# Tuning a minibinder's contacts with a CdiI immunity protein

A phenylalanine at the end of a short helix marks this site on the target, a CdiI immunity protein domain-containing protein. Around it lie tyrosines, a leucine and many charged side chains, which a 94-residue minibinder faces with two helices. All structures and binding effects described here are inferred by computation, not observed in experiments.

Target sequence: MNEMRTLFLNGLNCLLDDNYSSSKVADYAYRFYLDYDIPDEELSYVVDYLKGIDSGPEFEMSKDEVISFIKLNLK

Starting binder: SARRRKINELIKFAKMYRRQVKRAKEASEDEKEEFEKFLNRQVKKLLRFAADNLGFDELVDFVSSIDLDGVDFDLDELLGILDEFIEILRRLKR

In silico complex, binder last:
Amino acid sequence: MNEMRTLFLNGLNCLLDDNYSSSKVADYAYRFYLDYDIPDEELSYVVDYLKGIDSGPEFEMSKDEVISFIKLNLK
Amino acid sequence: SARRRKINELIKFAKMYRRQVKRAKEASEDEKEEFEKFLNRQVKKLLRFAADNLGFDELVDFVSSIDLDGVDFDLDELLGILDEFIEILRRLKR
């Protein structure tokens, strides 16, 4: 796993706790998108997806669904 | 318009789910079951929203023709559902 994936996942994992909200994950992903150039296509896809999950109830994800999404789309 | 923006957003996520379905087909059998369950929840939520909120008879008819409350769809079925959903949304966007 490269350094940028580790950086992103460390911050994300701090949000996957008893105070989980999809808004916090979306905000974090959006700030990460703004703060970094992401040449890693797989990570870019994950960040682009997650920054949109608070856009409405049709896109919302539970903590467990975020974990499944990460397993599916990142190593 | 707000409606056109919502349709574009739905197409974007449907395409993202389509990529994820293709990726899930390559997973191990244990992980494949987990990913299939995850993708069923996400896709069904998207389809229910679209049928309930966009006011398009063709879309309502499509979603009514598939049994969202029944047994989960396998990954090949999800792929076909997503392809048709995207096609309907593109027709409705024009």
């Amino acid at each position: 796993m490269n350094e940028m994936r580790t950086l992103f996942l460390n911050g994300l994992n701090c949000l996957l706790d008893d105070n989980y909200s999809s808004s916090k994950v979306a905000d974090y992903a959006y700030r990460f998108y703004l703060d970094y150039d992401i040449p890693d296509e797989e990570l870019s896809y994950v960040v682009d997806y997650l920054k949109g999950i608070d856009s409405g109830p049709e896109f919302e994800m539970s903590k467990d669904e975020v974990i499944s999404f990460i397993k599916l789309n990142l190593k | 318009s707000a409606r056109r923006r919502k349709i574009n957003e739905l197409i974007k996520f449907a395409k993202m789910y389509r990529r994820q379905v293709k990726r899930a087909k390559e997973a191990s059998e244990d992980e494949k079951e987990e990913f299939e369950k995850f993708l069923n929840r996400q896709v069904k939520k998207l389809l229910r929203f679209a049928a309930d909120n966009l006011g398009f008879d063709e879309l309502v008819d499509f979603v009514s023709s598939i049994d969202l409350d029944g047994v989960d769809f396998d990954l090949d079925e999800l792929l076909g559902i997503l392809d048709e959903f995207i096609e309907i949304l593109r027709r409705l966007k024009r």

That phenylalanine is the target's Phe59. Mutations are always in the binder, and each mutant is compared with its parent, the best design so far.

## The aromatic face and its edges

The first mutant has aspartate in place of Glu9 and leucine in place of Gln20, both in helix 1. Its predicted binding strength is far lower than the parent's. Glu9 rests against the target's Phe59, near the like-charged Glu58, while Gln20 hydrogen-bonds to the target's Tyr45 and touches Phe69 and Leu72. Aspartate is shorter and leucine cannot form that bond, but the mutant has no reliable placement to show which matters.

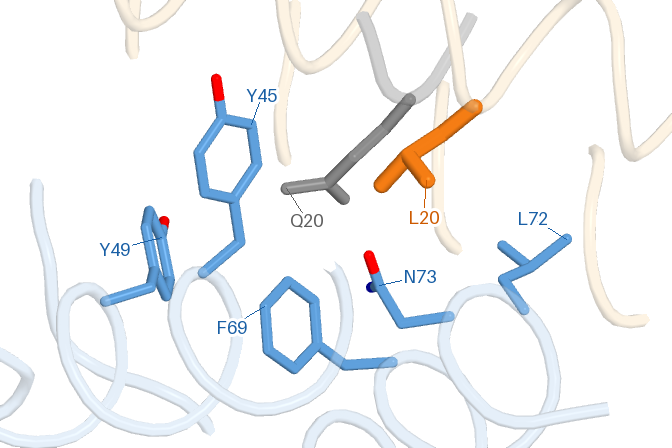
Leucine in place of Gln20 beside Tyr45, Tyr49, Phe69, Leu72 and Asn73, with the old side chain gray, the new one orange and the target's residues blue. These views use one predicted model apiece and draw its polar contacts as dashes; the text follows the consensus of the predictions, so the two can differ.

With alanine in place of Glu9 and leucine in place of Phe13, computed affinity drops sharply. The parent's Phe13, in helix 1, lies against the target's Tyr49, Gly52 and Phe59, where glycine's lack of a side chain leaves room for a ring. Both mutations trim side chains that touch Phe59, and the binder's position becomes uncertain.

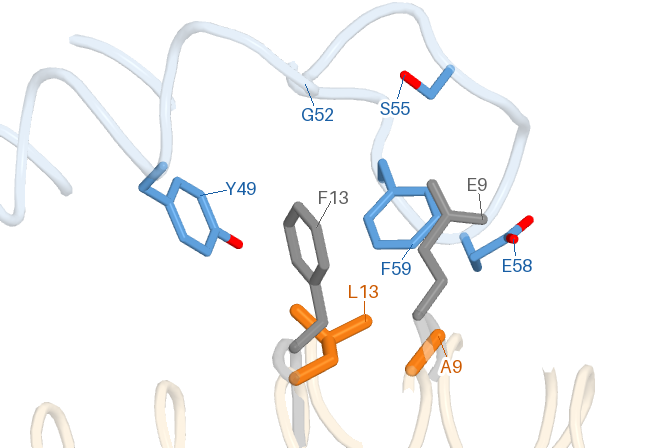
Leucine in place of Phe13 and alanine in place of Glu9, with the target's Tyr49, Gly52, Ser55, Glu58 and Phe59.

Combining histidine in place of Lys12 with phenylalanine in place of Leu46 is likely a major setback for predicted binding. Lys12, in helix 1, forms a salt bridge with the target's Asp48, and Leu46, in helix 2, sits against Phe59. Neither replacement keeps a consistent contact, and the binder's Arg23 no longer leans on the target's Leu72. Histidine, shorter and mostly uncharged, is probably a poor partner for Asp48, though either mutation could be responsible.

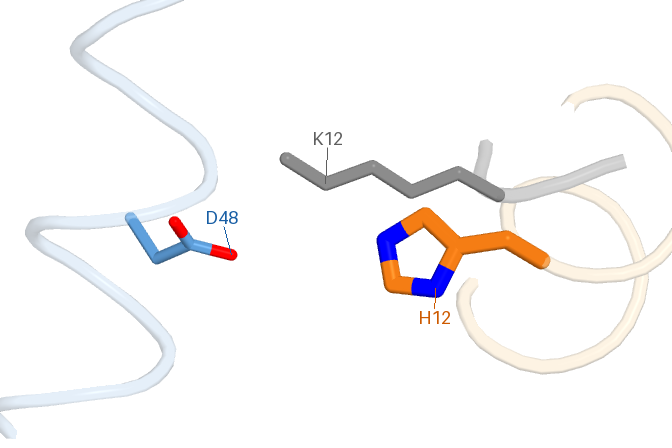
Histidine in place of Lys12, with the target's Asp48.

Arginine in place of Leu46 appears to impair modelled binding severely. Leucine offers the target's Phe59 a compact nonpolar surface, whereas arginine brings a long, charged side chain that may be costly to bury. No dependable binding geometry emerges.

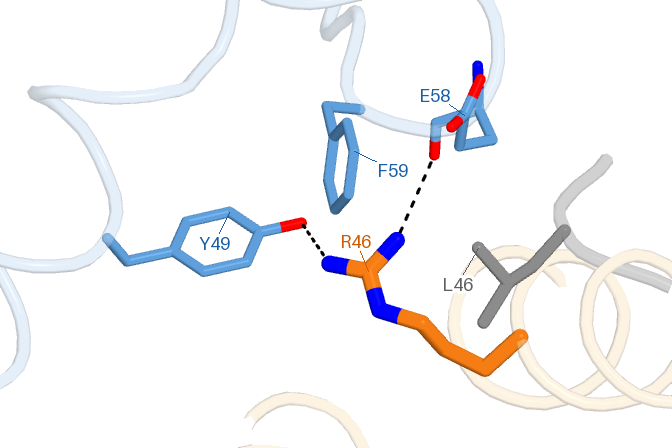
Arginine in place of Leu46, with the target's Tyr49, Glu58 and Phe59.

## Along the target's C-terminal helix

For methionine in place of both Phe35 and Arg41, the affinity forecast is a steep decline from the parent. These helix 2 residues have different jobs: Phe35 covers the target's Lys71 and Leu72, and Arg41 pairs with Glu65. The mutant gives up a ring and a charge together and cannot be placed with confidence, so the two costs are not separable.

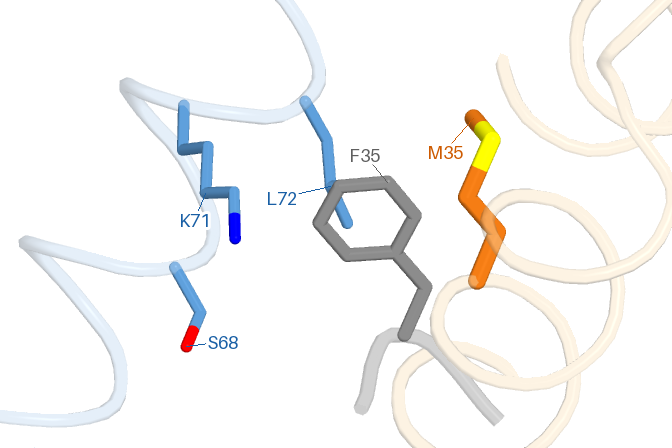
Methionine in place of Phe35, with the target's Ser68, Lys71 and Leu72.

## Around Phe59 and Glu58

Carrying methionine in place of Phe13, the binder is expected to attach much less firmly. Its position on the target is unresolved. Methionine is also hydrophobic, but its flexible chain probably cannot match a flat ring spread across the target's Tyr49, Gly52 and Phe59.

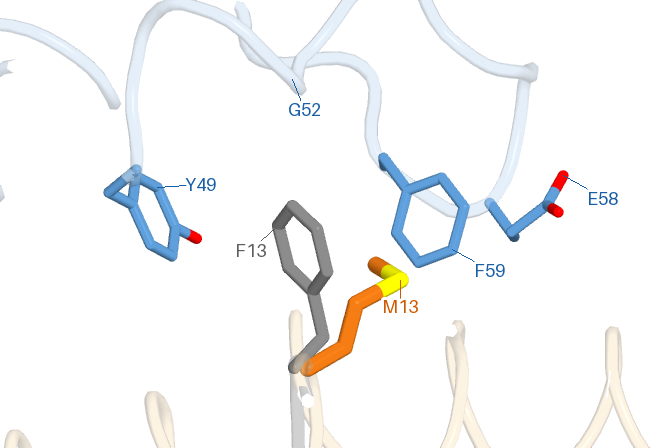
Methionine in place of Phe13, with the mutant laid onto the parent's pose beside the target's Tyr49, Gly52, Glu58 and Phe59.

With alanine in place of Leu10, computed binding strength seems far below the parent's. Leu10 reaches from helix 1 to the target's Phe59, and the mutant finds no convincing fit. A lone methyl group presumably leaves a gap beside that ring, a reminder that a modest contact can matter greatly.

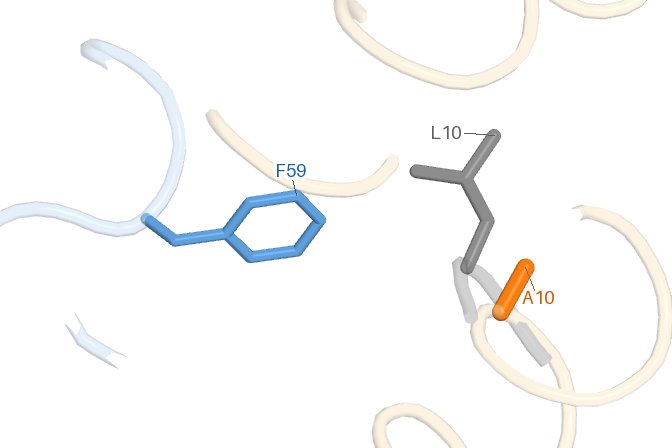
Alanine in place of Leu10, with the target's Phe59.

As a result of lysine in place of Phe49, predicted affinity decreases greatly. Phe49, in helix 2, lies against the target's Glu58. Lysine touches both Pro57 and Glu58 but forms no salt bridge, so an opposite charge nearby does not guarantee a pairing. Elsewhere, the binder's Glu34 loses its hydrogen bond to the target's Ser68 and its Lys45 slips off Glu58, while its Leu10, Met16 and Glu34 gain packing. These mixed shifts do not explain so large a drop.

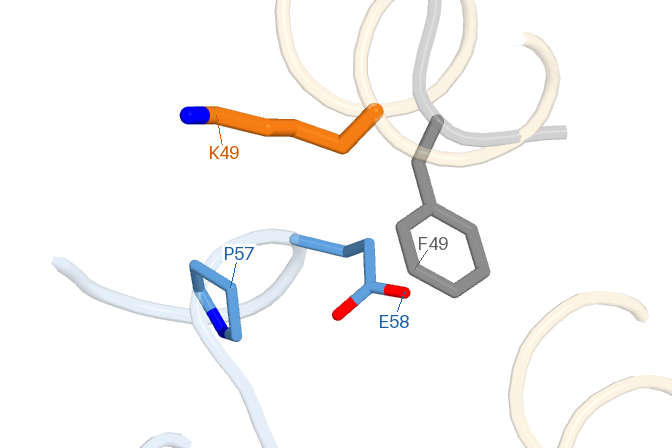
Lysine in place of Phe49, with the target's Pro57 and Glu58.

Leucine in place of Phe13, now on its own, is likely a serious loss for modelled binding. The contacts with the target's Tyr49, Gly52 and Phe59 give way to an ill-defined complex. This mutation could therefore account for the earlier result with alanine at position 9. Together with the methionine mutant, it suggests that hydrophobicity is not enough here and that the ring's size and shape count.

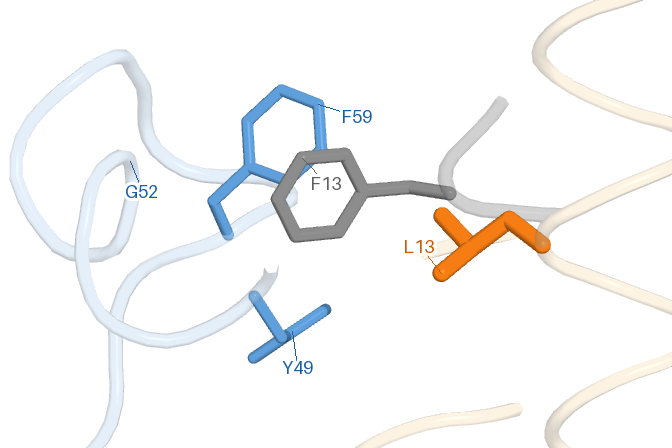
Leucine in place of Phe13, with the target's Tyr49, Gly52 and Phe59.

## Between Tyr45, Leu72 and Phe59

Isoleucine in place of Gln20 appears to weaken predicted binding greatly. Glutamine extends an unbranched stem among the target's Tyr45, Phe69 and Leu72. Isoleucine drops the hydrogen bond to Tyr45 and branches right beside the backbone, a shape that may fit this space badly. With no trustworthy placement, that remains an inference.

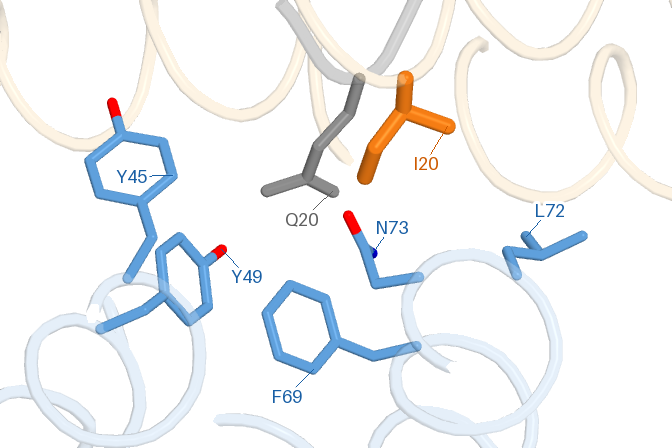
Isoleucine in place of Gln20, with the target's Tyr45, Tyr49, Phe69, Leu72 and Asn73.

For phenylalanine in place of Leu46 alone, the computed verdict on affinity is a large decline. Unlike leucine, the ring makes no lasting contact with the target. The binder's Lys6 loses its salt bridge to the target's Glu58 and its Glu9 leaves Phe59, while its Phe38 and Leu39 gain contact with Leu72. The extra bulk seems to push this end of the binder away from Phe59.

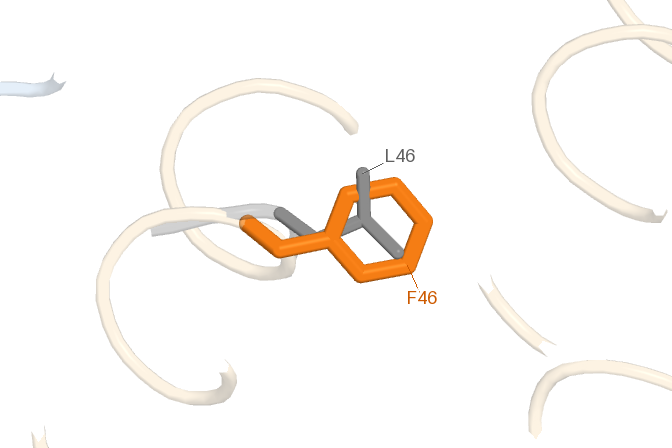
Phenylalanine in place of Leu46, with the parent laid onto the new pose and no target residue near enough to draw.

Carrying serine in place of Lys12 and alanine in place of Phe35, the binder is predicted to hold on far less firmly. Serine cannot reproduce the salt bridge to the target's Asp48, and alanine offers little cover for Lys71 and Leu72. The complex is left undetermined, as is each mutation's share of the loss.

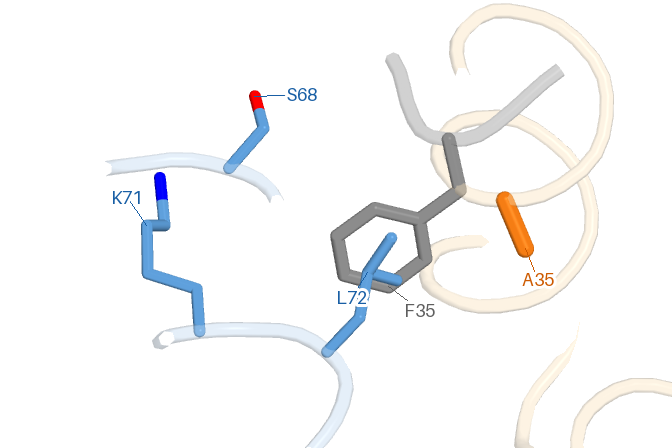
Alanine in place of Phe35, with the target's Ser68, Lys71 and Leu72.

With serine in place of Glu9 and leucine in place of Gln20, modelled binding strength is much lower than the parent's. Serine removes a negative charge near the target's Glu58, but also most of the side chain that touches Phe59. Leucine again puts a branched group beside Tyr45, and no clear binding mode results. Branching is a plausible culprit, given the isoleucine mutant, but leucine is not tested alone.

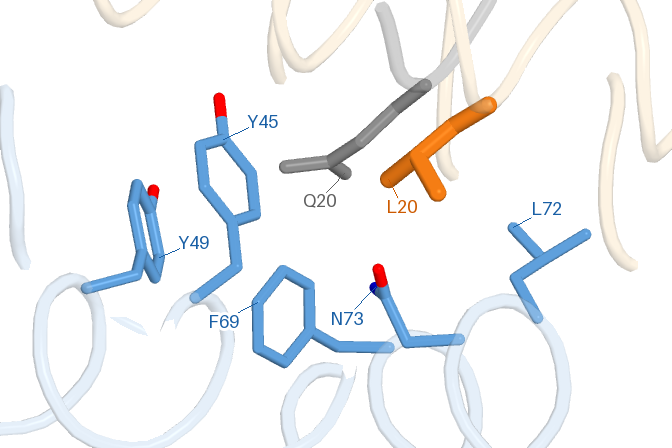
Leucine in place of Gln20, with the target's Tyr45, Tyr49, Phe69, Leu72 and Asn73.

As a result of isoleucine in place of Leu46, predicted affinity increases. Isoleucine keeps the contact with the target's Phe59 and also touches Glu58. The binder's Met16 gains contact with the target's Asp48, while its Lys45 stops resting on Glu58. Unlike arginine or phenylalanine, isoleucine preserves leucine's size and nonpolar character, so the gain probably reflects a finer fit of shape. This mutant becomes the parent.

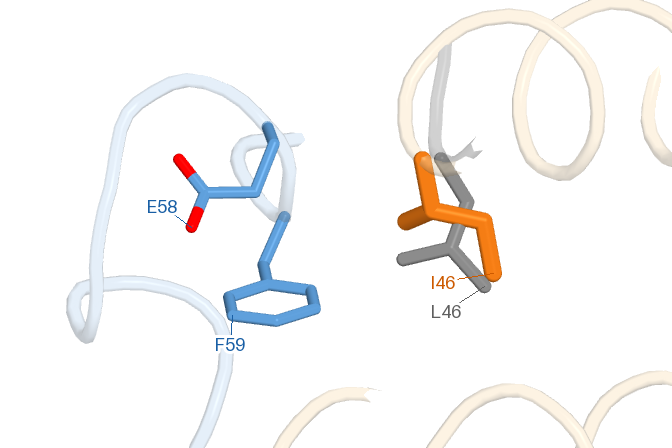
Isoleucine in place of Leu46, with the target's Glu58 and Phe59.

## Acidic residues and the surface near Phe69

On this parent, glutamate in place of Lys12 with methionine in place of Arg19 is likely a major setback for computed binding. Lys12's salt bridge to the target's Asp48 disappears, and glutamate finds no regular partner. Methionine keeps Arg19's contact with the target's Tyr45 but not its salt bridge to Glu41. The binder's Arg23 also loses its pairing with the target's Glu42, and new interactions from Arg23 to Asn73 and Lys45 to Glu65 apparently do not compensate. Both mutations strip positive charge from helix 1 opposite an acidic surface, a plausible joint cause.

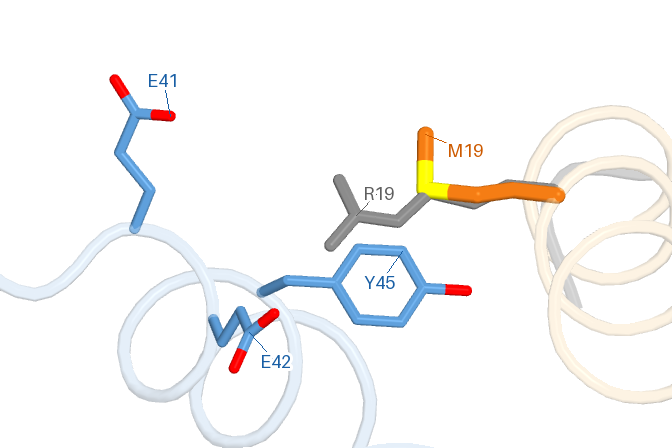
Methionine in place of Arg19, with the target's Glu41, Glu42 and Tyr45.

Methionine in place of Gln20 with leucine in place of Gln42, again on the Ile46 parent, appears to improve predicted binding. Met20 gives up the hydrogen bond to the target's Tyr45, but still touches Tyr45, Phe69, Leu72 and Asn73, and adds Tyr49. In helix 2, Leu42 trades a hydrogen bond to the target's Glu65 for nonpolar contact with Met61. The binder's Tyr17 also loses its hydrogen bond to the target's Tyr49, and its Lys45 returns to Glu58. Methionine is unbranched like glutamine, which may let it fit where leucine and isoleucine seem not to, though neither mutation can be credited alone. Both are kept.

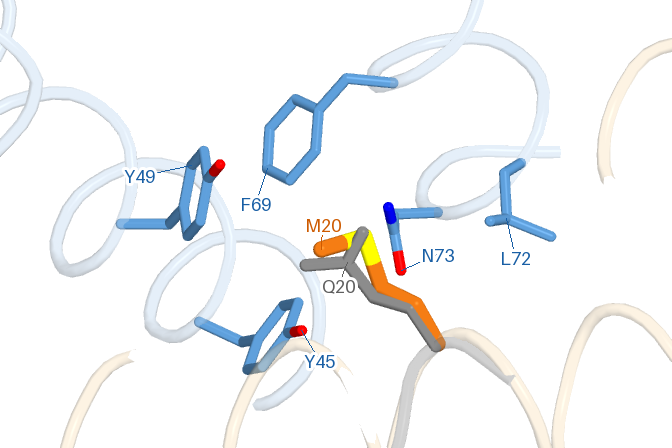
Methionine in place of Gln20, with the target's Tyr45, Tyr49, Phe69, Leu72 and Asn73.

## The assembled interface

The best design carries Met20, Leu42 and Ile46. Its interface is modelled with confidence, and its predicted binding is far stronger than the starting binder's.

Final binder: SARRRKINELIKFAKMYRRMVKRAKEASEDEKEEFEKFLNRLVKKILRFAADNLGFDELVDFVSSIDLDGVDFDLDELLGILDEFIEILRRLKR

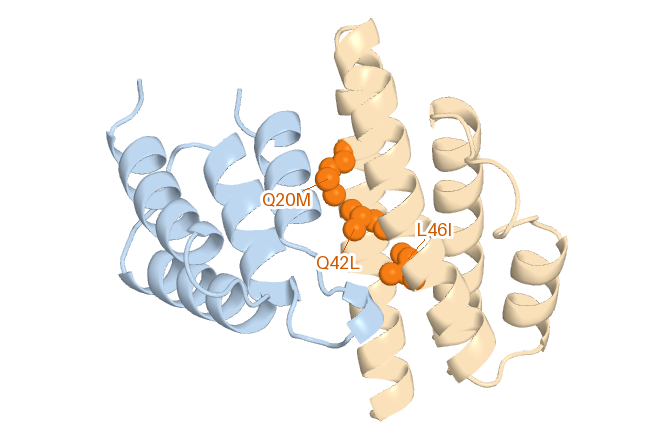
The whole final complex, with the target pale blue, the binder pale orange and the side chains that differ from the start as orange spheres.

## What this target wants from a binder

The predictions favor a closely fitted nonpolar cluster around the target's Phe59: an aromatic ring at binder position 13, leucine at 10 and isoleucine at 46, with phenylalanine at 49 against Glu58. Toward the target's Tyr45, Phe69 and Met61, they favor a long, unbranched methionine at 20 together with leucine at 42, even at the price of hydrogen bonds.

On evidence from paired mutations only, they also favor keeping the binder's Phe35 over the target's Lys71 and Leu72, and its Lys12, Arg19 and Arg41 opposite Asp48, Glu41 and Glu65. The changes to avoid, by these calculations, are shrinking position 10, replacing the ring at 13 with an aliphatic chain, putting lysine at 49, introducing branching at 20, and adding bulk or charge at 46.